# Nanobody substitutions against a Microbacterium PTS EIIB protein

The surface covered by the nanobody consists of one face of a helix and the loops beside it, with small residues lying close to aromatic and polar side chains. It belongs to a PTS EIIB type-3 domain-containing protein from Microbacterium sp., and the sequence shown may be a single domain of that protein.

Target: MRILVICGAGASSTFVAQRLRSAAAASGVHVEVAAGTEDTLAGITEPVDIVLVGPHLESEFQRIRTVASAHESIAVLLPPDAFEDRDGSRILQLATAARAASVTE

Starting nanobody: QVQLQESGGGLVQAGGSLRLSCVASGRDFSRDIMVWFRQAPGKERKFVAAILGTETLYAESVKGRFTISRDNAKNTVHLQMNSLKPEDTAVYYCHSEDLRRYGHYWGKGTQVTVSS

Predicted complex (target, then binder):
Amino acid sequence: MRILVICGAGASSTFVAQRLRSAAAASGVHVEVAAGTEDTLAGITEPVDIVLVGPHLESEFQRIRTVASAHESIAVLLPPDAFEDRDGSRILQLATAARAASVTE
Amino acid sequence: QVQLQESGGGLVQAGGSLRLSCVASGRDFSRDIMVWFRQAPGKERKFVAAILGTETLYAESVKGRFTISRDNAKNTVHLQMNSLKPEDTAVYYCHSEDLRRYGHYWGKGTQVTVSS
Repeated sequence: MRILVICGAGASSTFVAQRLRSAAAASGVHVEVAAGTEDTLAGITEPVDIVLVGPHLESEFQRIRTVASAHESIAVLLPPDAFEDRDGSRILQLATAARAASVTE
Repeated sequence: QVQLQESGGGLVQAGGSLRLSCVASGRDFSRDIMVWFRQAPGKERKFVAAILGTETLYAESVKGRFTISRDNAKNTVHLQMNSLKPEDTAVYYCHSEDLRRYGHYWGKGTQVTVSS
């Protein structure tokens, strides 16, 4: 499963990406996680299954979802308390659930 | 009311060291992501290092040479820069991300110049 994390201009997406890798390793889930910006999403050339969108980008989420759909990627808006998930297990579960839902449809 | 104030910049010879400080005021910054960025003349502002609680991140170009740390009692973040190179010459900016209120705050920057 390939995941792109985007959170504004700060370093927050990189912290989320590290937490996801740790949670995946602990759970035996195989993930490839990259941190980036909206520009990263617009310029992707490799398949991305899930785009995790930081909660502070909520006002931009529909536009981000449209761009993600053009790349056959599922956009998921993270909950407002996403950064309180220190081990990344809740965020990983959100990504896994979104991927599972798309496969069964 | 929120202010970030950098200090510790200056002129140093290649191989030398500097310690940058950023004092934050106006509220508690202990839950913020605190970040150092740098901007060389004519270039875009680039990420250097970040700290969230005890978690740290570094740009590949500074790993092993720079160390970010924080003192929450003083609302201060530091960047220890060792083994400085001419390509480290830039204005260094302190930046904070308020994860609860989604605010971004910038300092005015401090010049670091590394001569060969």

Numbering runs sequentially along each chain and follows no antibody scheme. All structures and effects on binding described here come from computer prediction, not from laboratory measurement.

At the start, binder residues I33 (CDR1) and A50, L52, E55 and L57 (CDR2) surround target F15, and E55 forms a salt bridge with target R19. In CDR3, E97 hydrogen-bonds to the backbone of target A11, L99 rests on target F83, and Y102 lies against target P55 and H56. All substitutions are in the binder, and each mutant is compared with the baseline, the best design up to that point.

## 1. V35A/G53R

V35 in CDR1 only grazes target A11, and G53 in CDR2 has no stable target contact. The modelled interface improves, and both substitutions enter the baseline. A35 stays at the fringe of A11 and R53 finds no steady partner, but binder E97 gains a hydrogen bond to the backbone of target S12. A small adjustment of the pose may be responsible, though neither substitution can be credited individually.

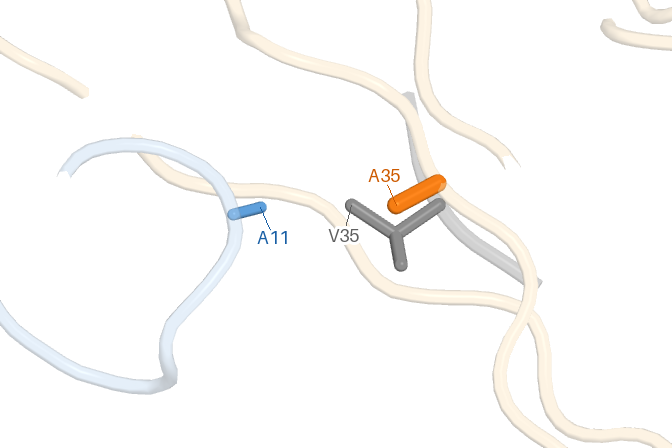
V35A beside target A11, with the old side chain in gray, the new one in orange and target residues in blue. These views use one predicted model apiece and draw its polar contacts as dashes; the discussion ignores those that don't recur across predictions.

## 2. I33W/R100K

I33 packs against target A11, S12 and F15, while R100 in CDR3 makes no lasting contact. Predicted affinity is much lower, and the model cannot place the mutant with confidence. Tryptophan probably crowds a space that isoleucine already fills, although a contribution from the milder R100K is not excluded.

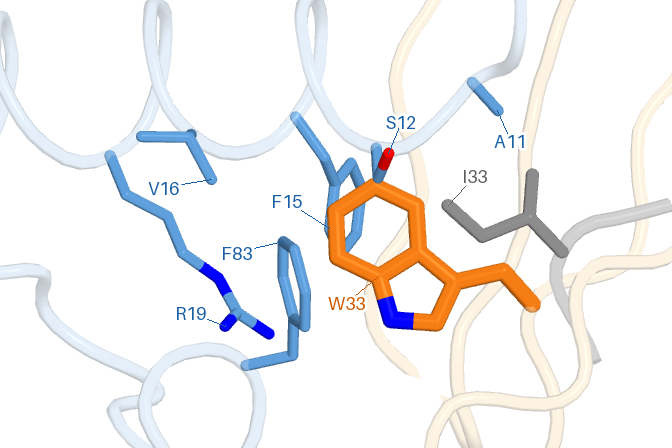
I33W among target A11, S12, F15, V16, R19 and F83.

## 3. T56H

Binder T56 lies in CDR2 and does not consistently touch the target. Predicted affinity is essentially unchanged, so the baseline stands. Histidine also makes no steady contact, which suggests that this side chain matters little in the current pose.

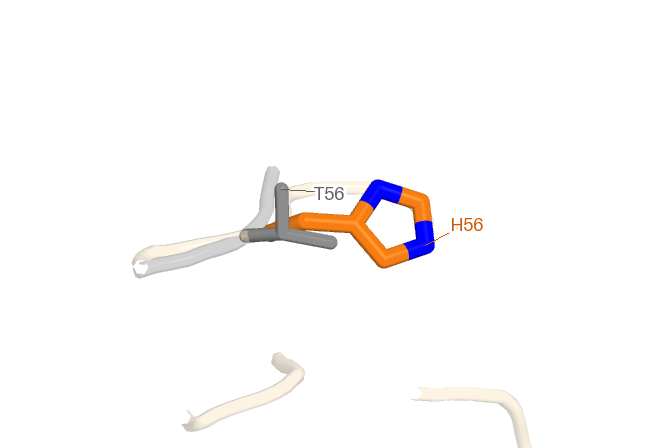
T56H, with no target residue near enough to be drawn.

## 4. I51L/R100Y

I51 in CDR2 brushes target F15, and R100 has no regular target partner. The modelled interface neither improves nor deteriorates appreciably, and the pair is not kept. L51 is as marginal to F15 as isoleucine, and Y100 remains unengaged. Both positions appear peripheral enough to tolerate these replacements.

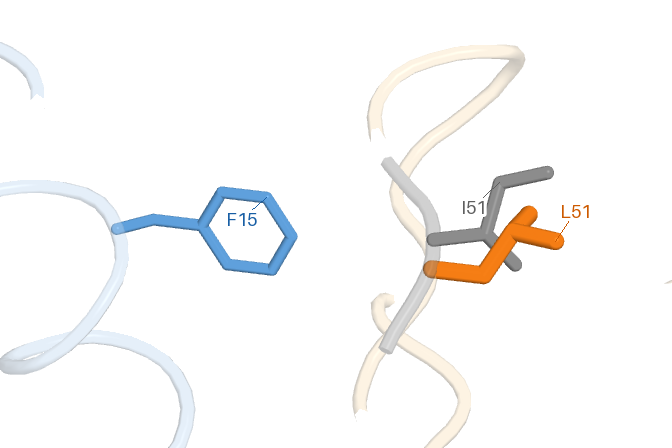
I51L near target F15.

## 5. T56I/Y102R

Binder T56 lacks a stable contact, whereas Y102 packs against H56 in a target loop. This mutant has about the same predicted affinity as the baseline and is set aside. I56 stays clear of the target, and R102 lies along target P55 and H56. The long arginine side chain seems able to stand in for the tyrosine ring without offering an advantage.

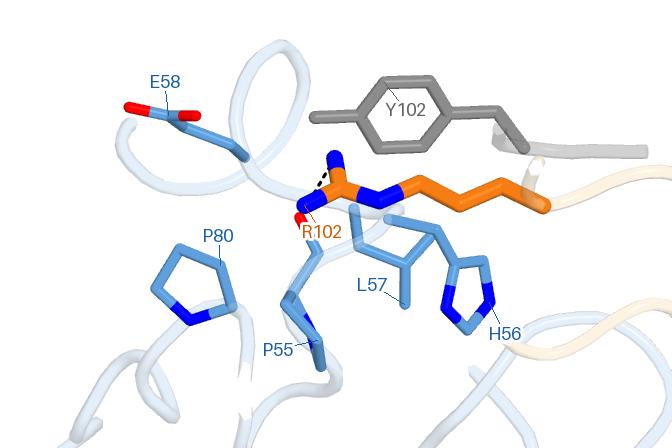
Y102R with target P55, H56, L57, E58 and P80.

## 6. A50Y

A50 in CDR2 sits directly against target F15. With tyrosine in its place, the modelled interface deteriorates sharply, and no reliable binding pose emerges. The likely cause is steric: a methyl group fits beside the F15 ring, where a second aromatic ring would have little room.

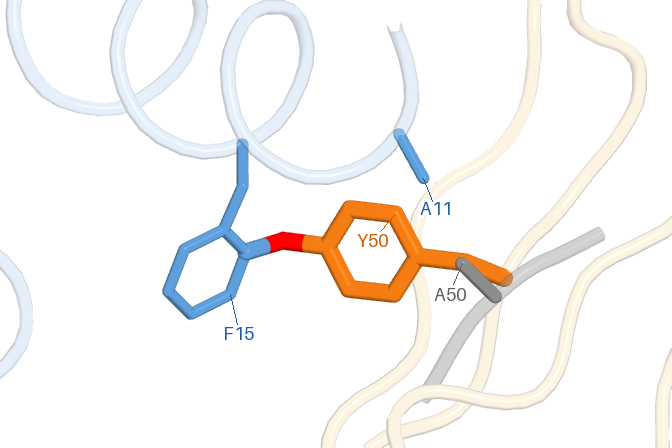
A50Y next to target A11 and F15.

## 7. L57T

Binder L57 in CDR2 rests on T14, F15 and Q18 of the target helix. Predicted affinity is much higher, and L57T joins V35A/G53R in the baseline.

T57 keeps this packing and adds a hydrogen bond to target T14. The backbone of binder T56 now hydrogen-bonds to Q18, and framework residues F37 and F47 reach target A9 and A11, respectively. Binder I33 loses its contact with A11, and E97 loses its bond to the S12 backbone. Threonine is shorter than leucine and carries a hydroxyl, so it plausibly both pairs with T14 and lets the nanobody settle closer to the helix.

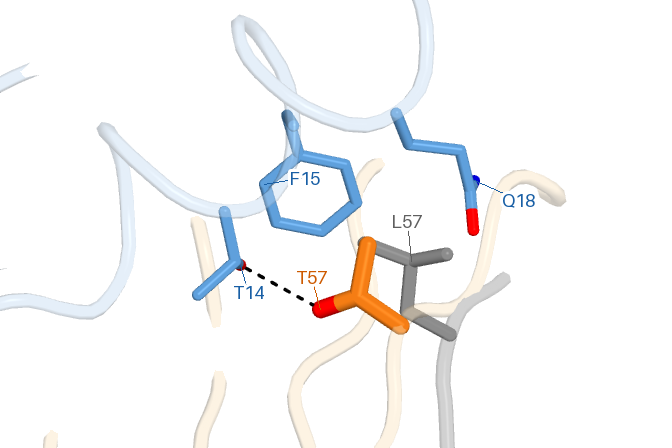
L57T against target T14, F15 and Q18.

## 8. T56H/Y102G

Binder T56 now bonds through its backbone to target Q18, and Y102 still packs on target H56. The modelled interface improves, and both substitutions are carried forward.

The new histidine preserves the backbone bond to Q18, while G102 scarcely reaches target H56. Elsewhere in CDR3, the L99 backbone gains a hydrogen bond to target H56, and H104 packs against target G8. Removing the tyrosine ring may allow CDR3 to approach these loops more closely. T56H alone was neutral on an earlier baseline, but its share here is not isolated.

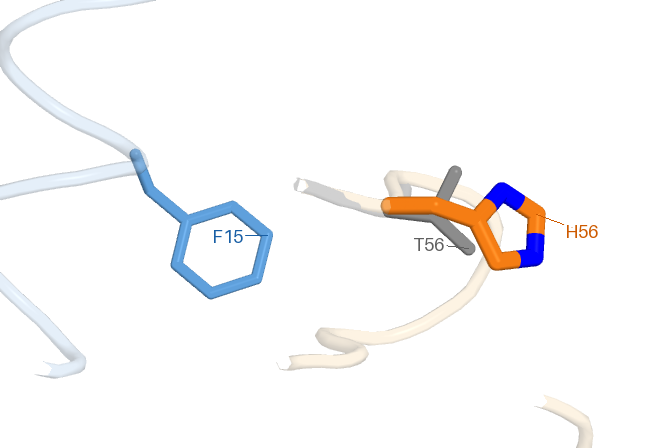
T56H with target F15.

## 9. T57L

Binder T57 hydrogen-bonds to target T14 and packs on T14, F15 and Q18. Restoring leucine makes predicted affinity far lower, so threonine stays. Leucine retains the packing but cannot form the T14 bond. The contact of binder F37 with target A9 and the backbone bond from binder H56 to Q18 also disappear, while I33 returns to A11. This largely mirrors mutant 7 and supports the inference that a small hydroxyl-bearing residue here helps seat the wider interface.

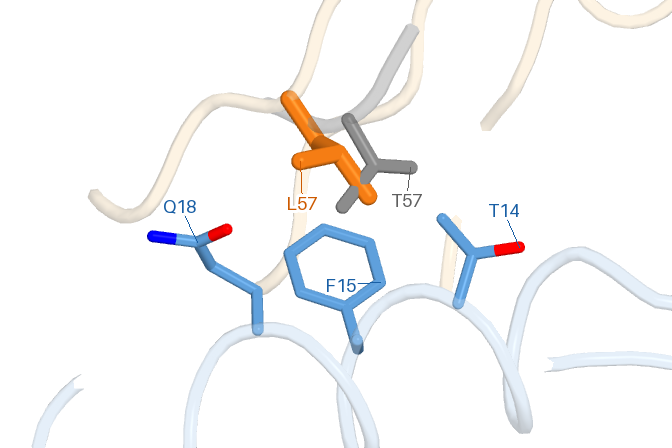
T57L against target T14, F15 and Q18.

## 10. L52F/H56T

L52 in CDR2 packs against target F15, and binder H56 bonds through its backbone to Q18. The modelled interface deteriorates, and neither substitution is retained. F52 touches both F15 and target F83, binder I33 also reaches F83, and T56 maintains the backbone bond. These contacts do not account for the decline, which could stem from either position.

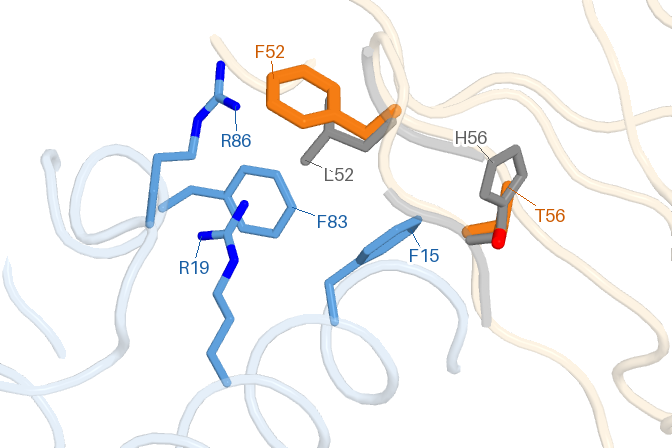
L52F/H56T with target F15, R19, F83 and R86.

## 11. E97I

E97 in CDR3 hydrogen-bonds to target S12 in this baseline. Predicted affinity is lower with isoleucine, and glutamate remains. I97 only skims A11 and S12. Binder W106 gains a contact with target A9, but the L99 bond to target H56 and the packing of H104 on G8 are lost. A carboxylate suits the hydrogen-bond donors at the start of a helix, and removing it probably loosens the neighbouring part of CDR3.

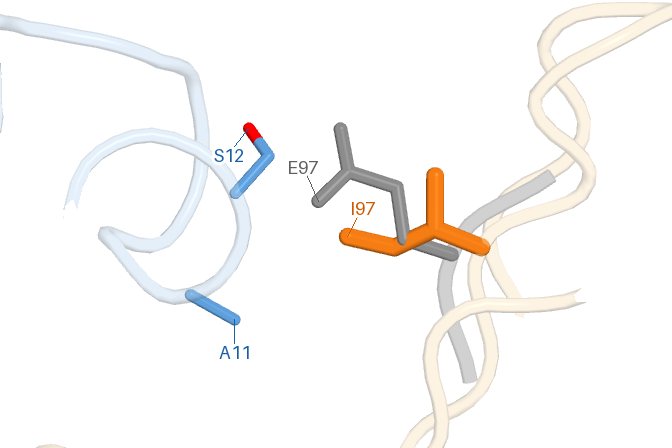
E97I beside target A11 and S12.

## 12. G102F

Binder G102 makes only slight contact with target H56. The modelled interface deteriorates severely with phenylalanine, and the mutant is dropped. F102 packs on target P55 and H56, yet the L99 backbone bond and the H104 contact with G8 both vanish. These are the interactions that appeared when tyrosine was removed, so a bulky residue at 102 seems to hold CDR3 out of its closer fit.

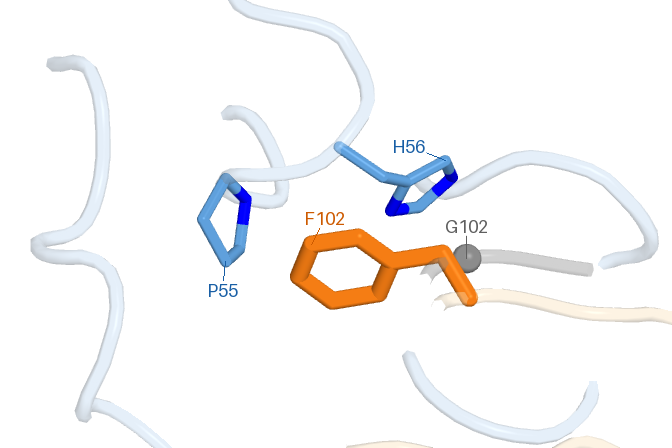
G102F against target P55 and H56.

## 13. I51W/G102S

Binder I51 and G102 lie at the margins of target F15 and H56, respectively. This pair gives lower predicted affinity and is not adopted. W51 still hardly touches F15, and S102 packs on target H56. Binder H104 leaves G8, and framework E44 comes close to the similarly charged target D39. Even a small side chain at 102 may disturb CDR3, but the tryptophan could also be responsible.

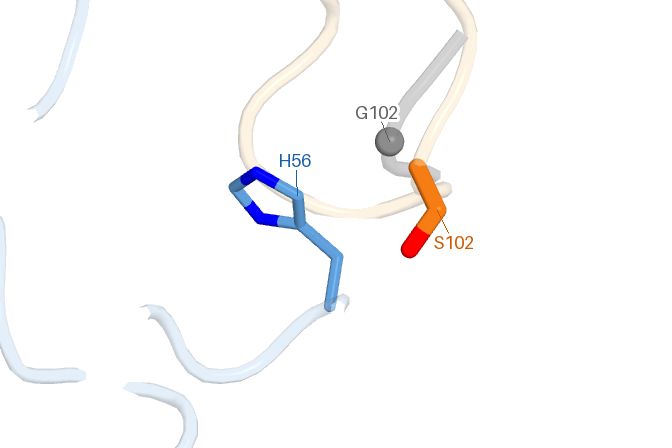
G102S beside target H56.

## 14. L52T/R100M

Binder L52 lies on target F15, and R100 now grazes target H56. Predicted affinity is far lower, leaving the baseline in place. T52 contacts F15 and F83, and M100 remains marginal. Binder I33 reaches F83 and T54 hydrogen-bonds to target R86, but F47 leaves A11, and T57 loses both its bond to T14 and its packing on Q18. The nanobody appears to shift toward F83 and R86 at the expense of its hold on the helix, though the two substitutions cannot be separated.

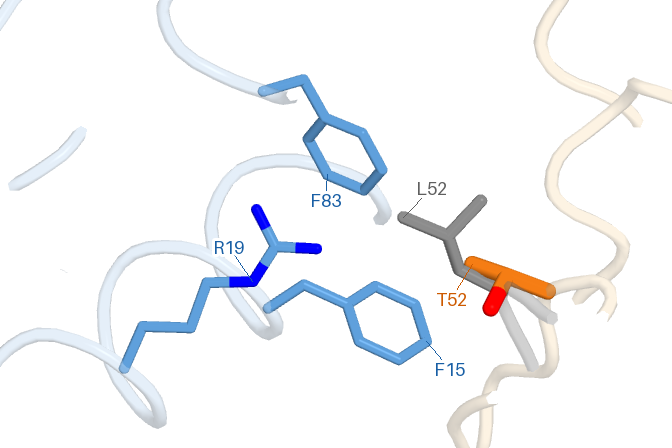
L52T with target F15, R19 and F83.

## 15. I51L/D98P

I51 lightly touches target F15, and D98 in CDR3 lightly touches target H56. The modelled interface deteriorates, so the pair is discarded. L51 behaves like isoleucine, and P98 has no steady contact. Binder R100 gains a salt bridge with target E84, I33 reaches F83, and W106 reaches A9, none of which explains the result. Since I51L was tolerated in mutant 4, backbone restriction by proline is the more likely cause, but it is not tested alone.

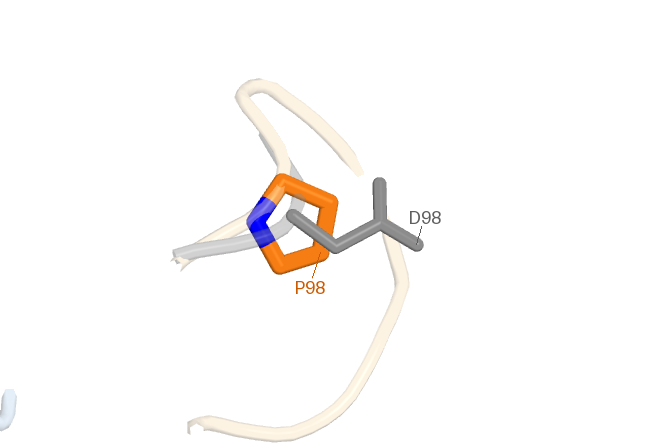
D98P, with no target residue close enough to be shown.

## 16. L52E/R100Y

L52 packs on target F15, with R100 at the edge of target H56. Predicted affinity is lower, and the baseline is kept. E52 packs on F15 and F83 and forms salt bridges with target R19 and R86, while Y100 stays peripheral. Binder E55 also pairs with R86, and I33 touches F83. Exposed salt bridges may not repay the cost of putting a charge against an aromatic surface. R100Y was tolerated earlier, which points toward L52E without isolating it.

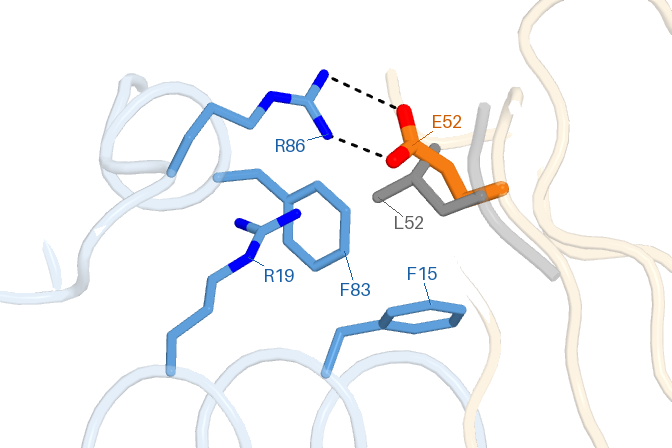
L52E among target F15, R19, F83 and R86.

## 17. A50Y/E97L

Binder A50 packs against target F15, and E97 hydrogen-bonds to target S12. The modelled interface deteriorates drastically, with no dependable pose for the complex, and neither substitution is kept. A50Y alone had the same effect on an earlier baseline, so crowding at F15 may suffice to explain this. Leucine at 97 also removes a hydrogen-bonding group, as isoleucine did.

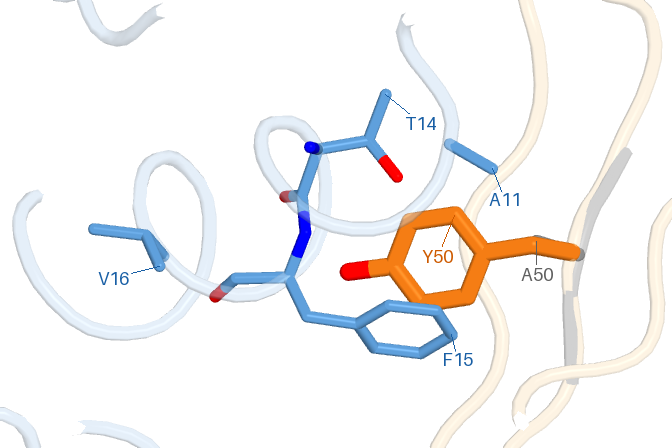
A50Y, overlaid on the baseline pose, with target A11, T14, F15 and V16.

## Final design and what the target favors

The best design is mutant 8, which carries V35A/G53R/T56H/L57T/Y102G. Its predicted affinity is much higher than that of the starting nanobody, and its interface is modelled with confidence.

Final nanobody: QVQLQESGGGLVQAGGSLRLSCVASGRDFSRDIMAWFRQAPGKERKFVAAILRTEHTYAESVKGRFTISRDNAKNTVHLQMNSLKPEDTAVYYCHSEDLRRGGHYWGKGTQVTVSS

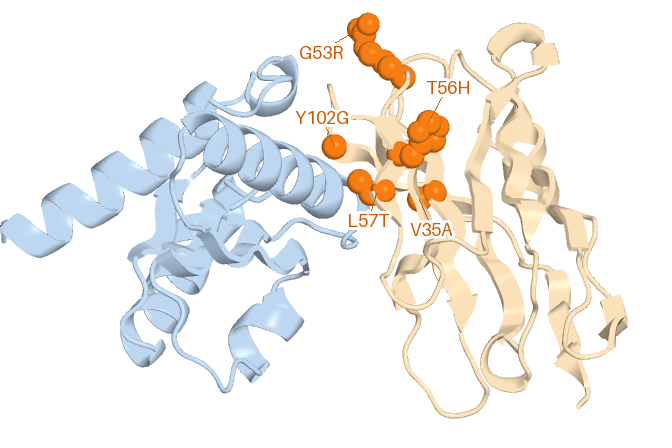
The final complex, with the target in pale blue, the binder in pale orange and side chains that differ from the start as orange spheres.

The predictions favor a close fit around target F15, provided by binder I33, A50, L52, E55 and T57, with E55 also pairing with target R19. Position 50 should stay small, and moderately sized aliphatic residues appear best at 33 and 52, although those two were only changed alongside other positions. Threonine at 57 has the clearest support. It bonds to target T14 and accompanies both the backbone bond from binder position 56 to Q18 and the packing of framework F37 and F47 around target A9 and A11.

In CDR3, the predictions favor glutamate at 97 to bond with target S12, and glycine at 102. With these in place, L99 bonds to target H56 while packing on F83, and H104 reaches G8. Binder positions 51 and 100 contribute little direct contact, and R53, though retained, sits near the like charge of target R86.

The substitutions to avoid are aromatic rings at 50 and 102, leucine at 57 and a hydrophobic residue at 97, and probably also tryptophan at 33 and proline at 98. Extra contacts with target F83, E84 or R86 are a poor guide, since every mutant that gains them has lower predicted affinity than its baseline.